# Designing a minibinder against a PsbP C-terminal domain-containing protein

The target was a PsbP C-terminal domain-containing protein from the Chryseobacterium group.

Target sequence: MKFLVLINFLFFAVCFSQKKEFDLDQVSSKDYSIRFDSNYFSRMDGSDQSVILFIKNPNEDYLELLKISVEDVSKHKNMDLQYFSELREYALKDQYKILSKTKGELNGSQYIDFIYEKTTVTGNNKYDFKNFERLYFHQFKIYKIFFNSSKSDYERHFPKIEQILKSFQM

Starting binder: VSEELKHPVRAIEQLKDLGLIKKGEPFVIMKVDDEFAARSKDGLYLVIISGKIAKLKVIRDGKSKEYVVKIKD

Computed backbone of the complex, before any changes:
Amino acid sequence: MKFLVLINFLFFAVCFSQKKEFDLDQVSSKDYSIRFDSNYFSRMDGSDQSVILFIKNPNEDYLELLKISVEDVSKHKNMDLQYFSELREYALKDQYKILSKTKGELNGSQYIDFIYEKTTVTGNNKYDFKNFERLYFHQFKIYKIFFNSSKSDYERHFPKIEQILKSFQM
Amino acid sequence: VSEELKHPVRAIEQLKDLGLIKKGEPFVIMKVDDEFAARSKDGLYLVIISGKIAKLKVIRDGKSKEYVVKIKD
């Protein structure tokens, strides 16, 4: 009786753990993979390994999405993560207010994160955008993970974005 | 700004004019890198422009279709 009870408890615990992992869908391309909540995002594959994940319940006036893209930079002399991030920062400063630029590391890979915002006026409507962008450099490729949101929805969405970020593998 | 959206918007409108997608439905569109992403009530769109040629991927009801159109002036 004690032995059967122990076996049943172990089996139950394993089943619970595996169920939570199986709720995430996976994108696998030639050079990277991610996992995402398919109840929260709709997937559309783009060109050249790019993927767009549209938020299913967005702010109706905004296009709220995450995009992963890969750029081959092997033709650019002395390209690295730091240099690319400097080019990116100059490009962003022209149109956006940069809120932060931070460095980090995940699974042995260094990254640079930008958070930035912009207000645009179209006709009589004012639109407030907030963006997150993570850059990786690996094997002469720049990986960009870009998140576009309304400013008001950014914090609500970000936990689901963070799940994708944590799942990213090159 | 609005000028860079002219061609992808026209390409989507041409699909409407050809009866390939529902007319009169508003959509939100933005440029993401070298591509244009859009959403309507019933569909998701990805538009890639090369000169006067637009490639469109459209997802509706979980079904994907691709179109190629010559963008009209």

Every structure and outcome here was predicted by a model, not measured in an experiment.

## 1. S2P and D73N

The first step, S2P with D73N, scored above the starting binder. These loop positions lay at opposite ends of the chain and made no lasting target contact before or after, so the interface offered no explanation. Both replacements entered the template, the best design so far, on which each next step was built.

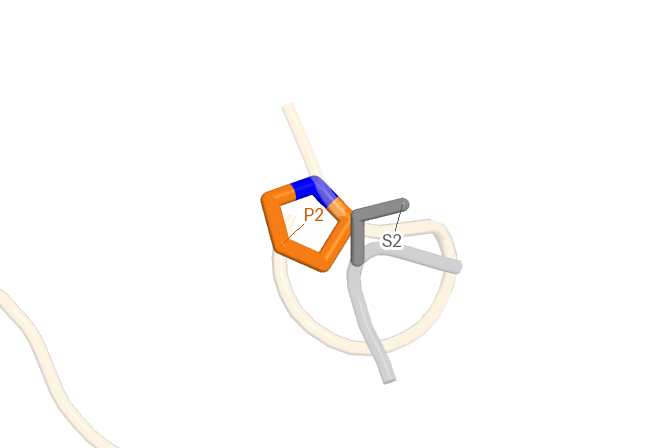
The binder's S2P, with no target residue in range; close-ups show old side chains gray, new ones orange and target residues blue. Only one of the repeated predictions is pictured each time, with dashes for its possible hydrogen bonds; the discussion ignores those that don't recur across predictions.

## 2. A37L and Y45L

A37L with Y45L came out behind in the prediction. On the binder's second strand, A37 had rested against target F54, and leucine also reached I52 and L65. On the third, L45 packed against target M44 and F54, which tyrosine had only grazed. The binder shifted, suggesting that these extra hydrophobic contacts came at a cost to the overall fit. We kept the template.

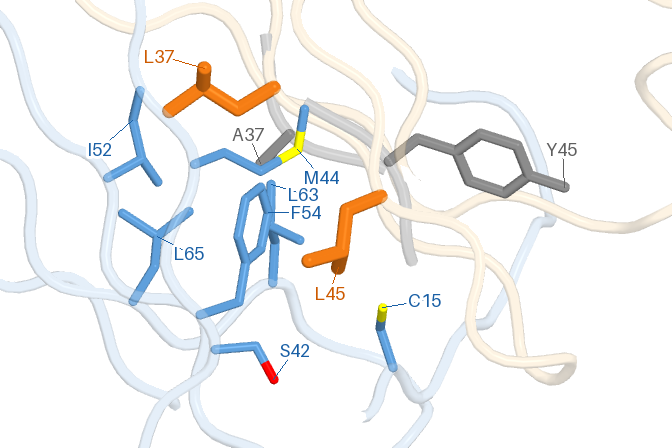
A37L and Y45L with target M44, I52, F54 and L65.

## 3. M30T and Y45I

Pairing M30T with Y45I scored far below the template and left no reliable binding arrangement. M30, on the first strand, had lain against target L63 and N148, which a short threonine might not reach. With Y45 also changed, the cause stayed open.

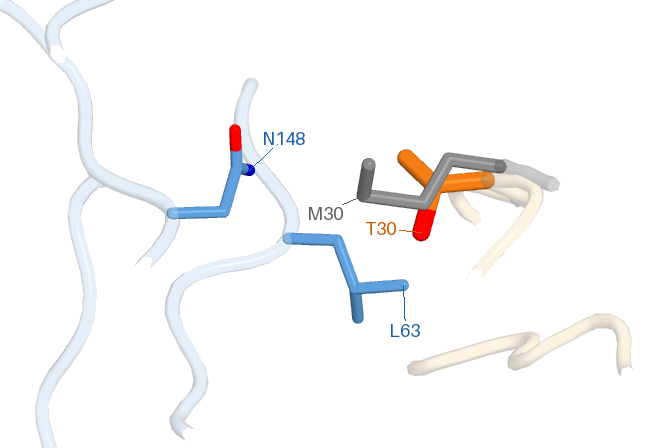
M30T with target L63 and N148.

## 4. E35L

E35L alone fell far behind in the prediction, and the model could no longer place the binder with confidence. This second-strand glutamate had formed a salt bridge with target K67 and hydrogen bonds to the side chain and backbone of S47. Leucine can do neither, so the site probably needed the carboxylate.

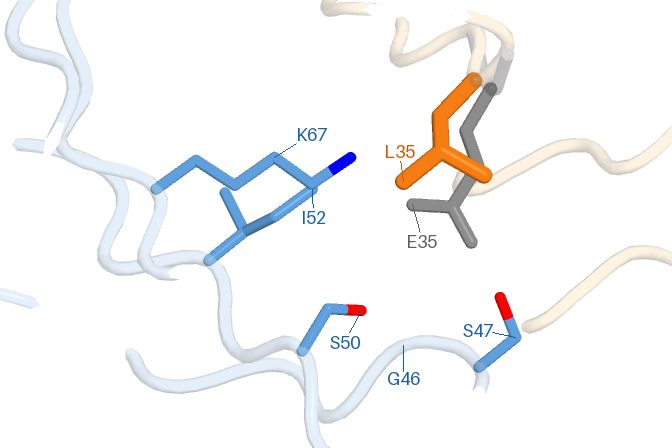
E35L with target S47, S50 and K67.

## 5. E35I and A38I

E35I with A38I also scored far below the template, without a dependable pose. Isoleucine again removed the charged group facing target K67 and S47. That loss could have been enough, leaving us unable to judge the added bulk at binder position 38, where alanine had only brushed target F54 and L63.

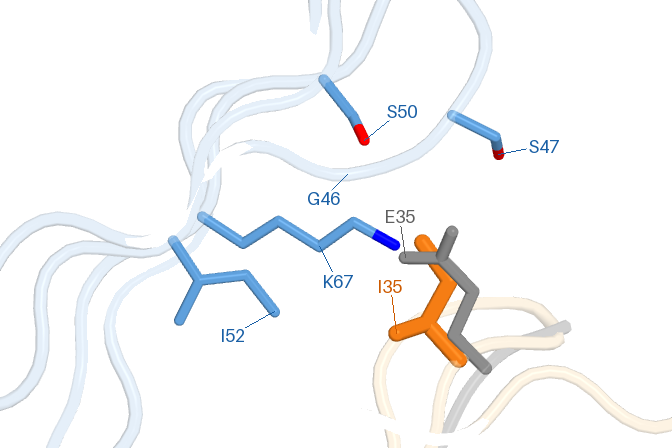
E35I with target S47, S50 and K67.

## 6. V28Y and A37D

The prediction put V28Y with A37D far behind, and the binder's placement became uncertain. V28, on the first strand, had nestled against the target loop at D61, Y62 and L63. Tyrosine may have crowded it, or aspartate may have put a charge against the target's hydrophobic F54.

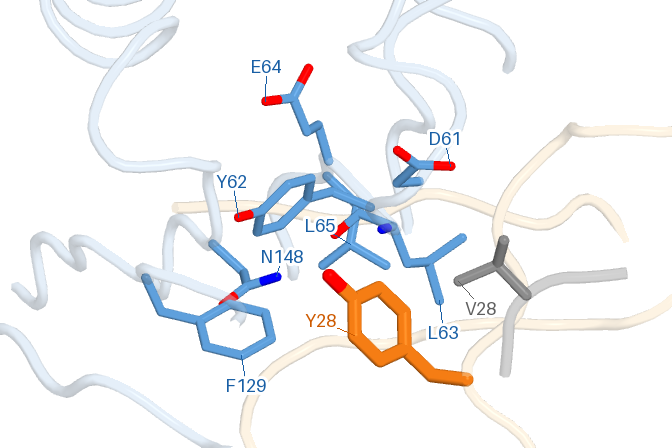
V28Y with target D61, Y62 and L63.

## 7. D33E and R39S

D33E with R39S scored far below the template and gave no trustworthy complex. The binder's loop residue D33 had formed salt bridges with target K67 and K144, and glutamate preserved that charge. R39, on the second strand, had lain against target P58 and hydrogen-bonded to the backbone of E60 and Y62, a span too long for serine.

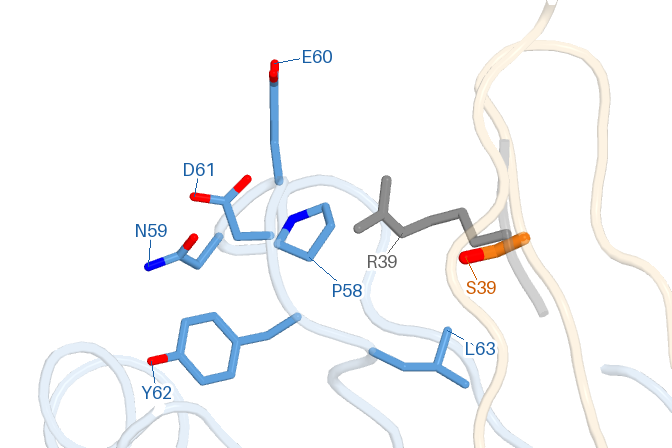
R39S with target P58, E60 and Y62.

## 8. D33E and I59L

D33E with I59L came out ahead in the prediction and became the template. The longer E33 kept both salt bridges and added a hydrogen bond to target S69. On the fourth strand, L59 packed against target M44, as isoleucine had. Elsewhere, binder D34 gained a salt bridge to K67, and R39 gained contacts with target N59 and E60.

We could not yet divide the credit. But with glutamate tolerated here, R39S became the likelier cause of the previous loss.

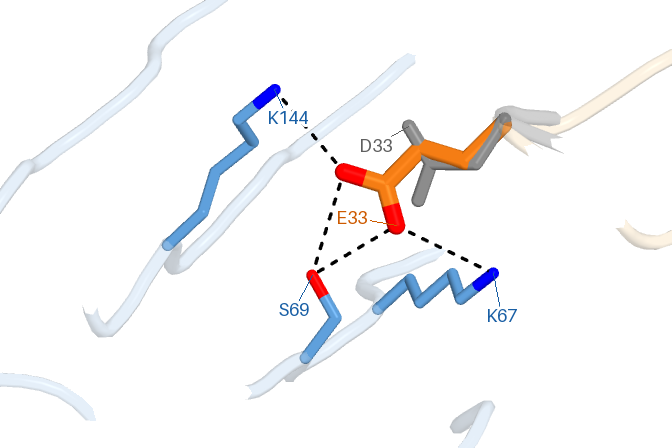
D33E with target K67, S69 and K144.

## 9. D34N

D34N scored about level with the template, which we retained. This loop residue traded its salt bridge with target K67 for hydrogen bonds to K67 and S47, while binder E35 and R39 each lost a hydrogen bond to the target backbone. Its charge seemed dispensable, perhaps because E33 and E35 already flanked it.

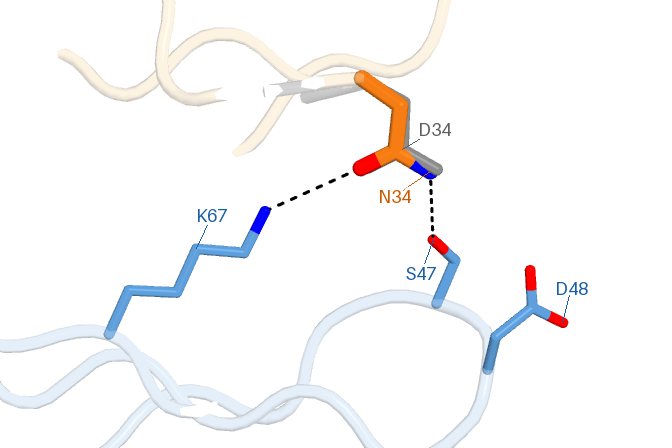
D34N with target S47, D48 and K67.

## 10. V32A and E35M

Far behind in the prediction came V32A with E35M, for which no convincing pose emerged. V32, on the first strand, had packed against target K67 and F146, with a backbone hydrogen bond to K67. Alanine offered less packing surface, and methionine could not reproduce the bonds from E35 to target S47, S50 and K67. Either change could have mattered.

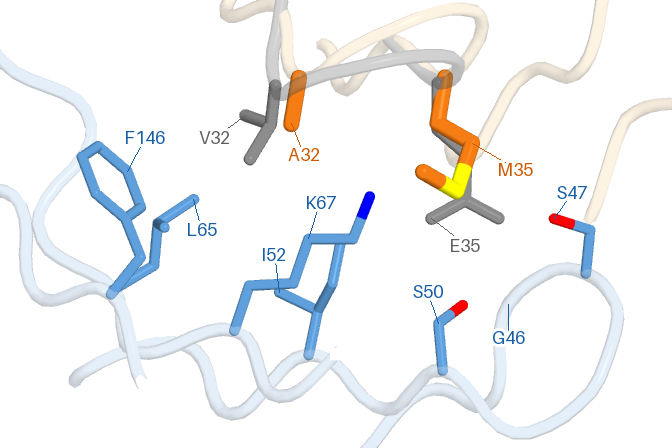
E35M and V32A with target S47, S50, K67 and F146.

## 11. I29M and R39N

I29M with R39N scored far below the template, again without a secure placement. The first-strand I29 had only skimmed target L63, whereas R39 had bonded to the backbone of N59, E60 and Y62. Asparagine is polar but short, so lost reach was a plausible, though unisolated, cause.

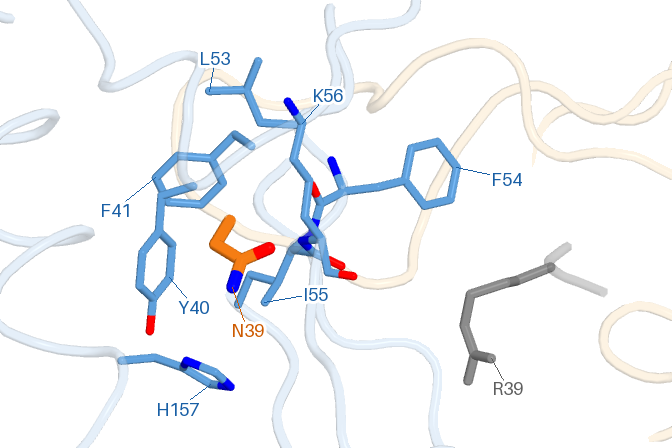
R39N with target residues including F54, I55 and K56.

## 12. M30R and R39L

With M30R and R39L, the design came out far behind in the prediction. R30 kept methionine's packing partners, touched target F129 and hydrogen-bonded to N148. L39 packed against target F54, P58 and L63, but could not supply arginine's hydrogen bonds. The binder shifted, and V32 lost its backbone bond to target K67 and E33 its bond to S69. The new contacts apparently did not make up for the old ones.

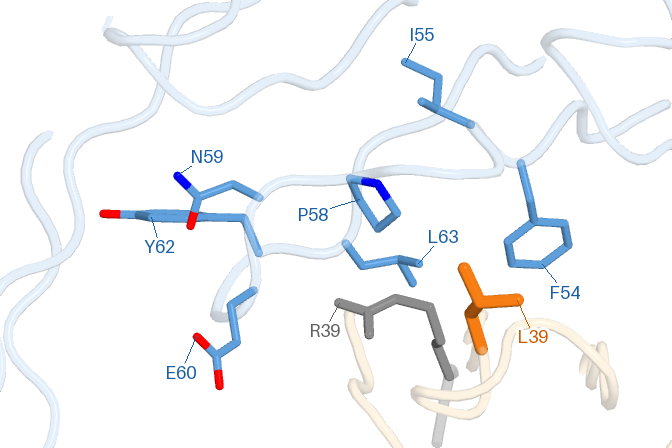
R39L with target F54, P58, E60, Y62 and L63.

## 13. A38L and K57Y

A38L with K57Y scored far below the template and yielded no credible binding arrangement. Leucine added bulk beside target F54 and L63, while tyrosine displaced a fourth-strand lysine that had hydrogen-bonded to the backbone of target D45. Crowding at either site was possible, but the pair could not be separated.

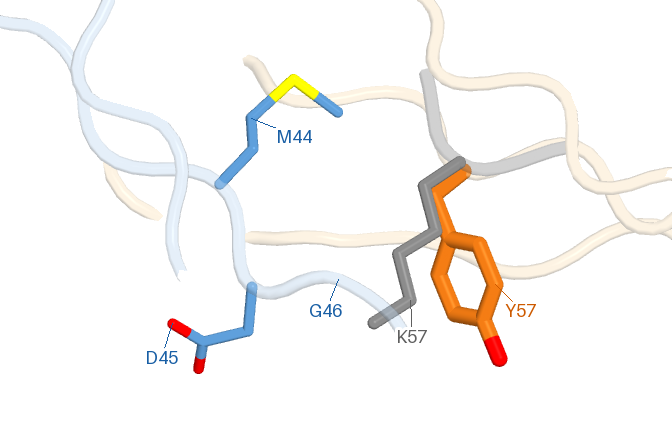
K57Y with target M44, D45 and G46.

## 14. E33L and E35S

The prediction left E33L with E35S far behind. L33 lay against target K67, K144 and F146 without forming salt bridges. S35 hydrogen-bonded to K67 but no longer reached S47 or S50. With two negative charges gone, packing and a neutral hydrogen bond seemed poor substitutes beside these lysines.

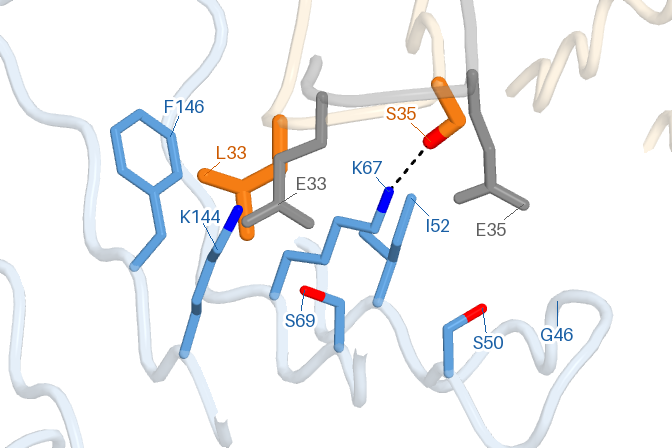
E33L and E35S with target S50, K67, K144 and F146.

## 15. L59I

Reversing an earlier replacement, L59I scored below the template, so leucine stayed. Both side chains packed against target M44, although binder I48 now lost its contact with S47. This isolated a contribution from leucine in step 8, perhaps through its different branching, which the contacts alone did little to explain.

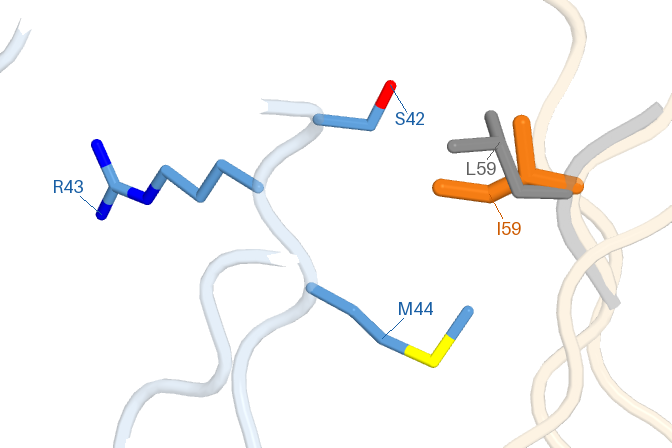
L59I with target S42, R43 and M44.

## 16. L44K

L44K came out ahead in the prediction and was kept. The binder's loop leucine had packed against target F54, whereas lysine made no persistent target contact. Elsewhere, binder L46 traded target I52 for F54, M30 reached F146, and K41 formed a salt bridge with D61. Binder I48 lost its contact with S47, and K57 its bond to D45. The benefit was probably indirect, arising as neighboring residues settled differently.

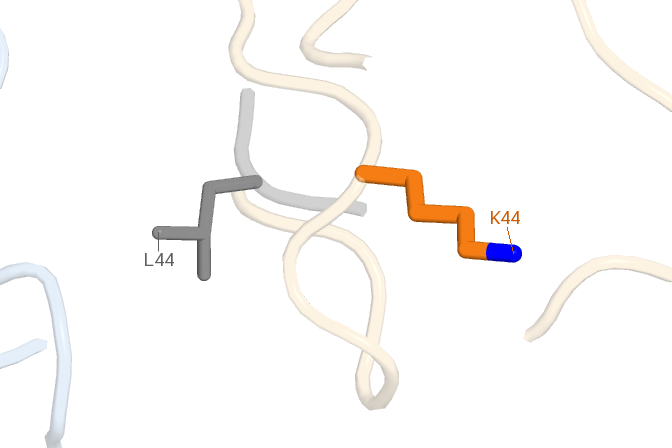
L44K, with no target residue close enough to be drawn.

## The final design

The best design carried S2P, D33E, L44K, I59L and D73N. It scored far above the start, with a confidently predicted interface.

Final binder: VPEELKHPVRAIEQLKDLGLIKKGEPFVIMKVEDEFAARSKDGKYLVIISGKIAKLKVLRDGKSKEYVVKIKN

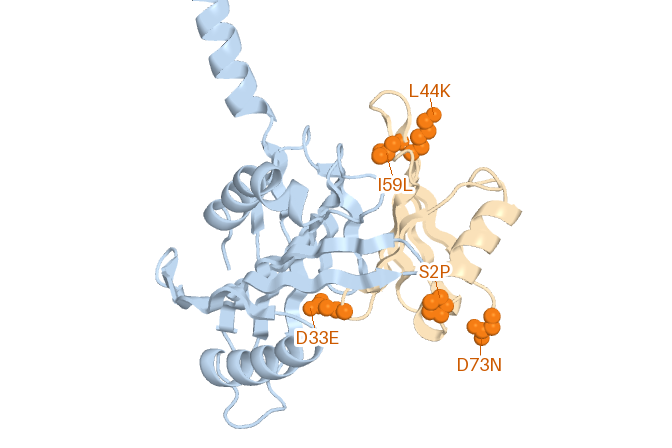
The final complex, with the target pale blue, the binder pale orange and side chains that differ from the start as orange spheres.

## What the target wants from a binder

The predictions favored acidic side chains facing target K67 and K144. The clearest case was binder E35, which also bonded to S47 and S50: every variant lacking it scored far lower. Position 33 accommodated aspartate or glutamate, while position 34 tolerated neutral asparagine.

At the target's P58 to Y62 loop, they favored binder R39, long enough to offer several hydrogen bonds to the backbone. Serine, asparagine and leucine all fell far behind there, though always alongside another replacement.

The hydrophobic contacts came from binder V28, M30 and V32 around target L63 and F146, and from A37, L46 and I48 around F54 and M44. Leucine was preferred to isoleucine at binder position 59, and lysine to leucine at 44.

The predictions argued against stripping the charge from E35 or R39 and, less conclusively, against enlarging V28, A37 or A38. Extra packing alone did not make a better design against this target.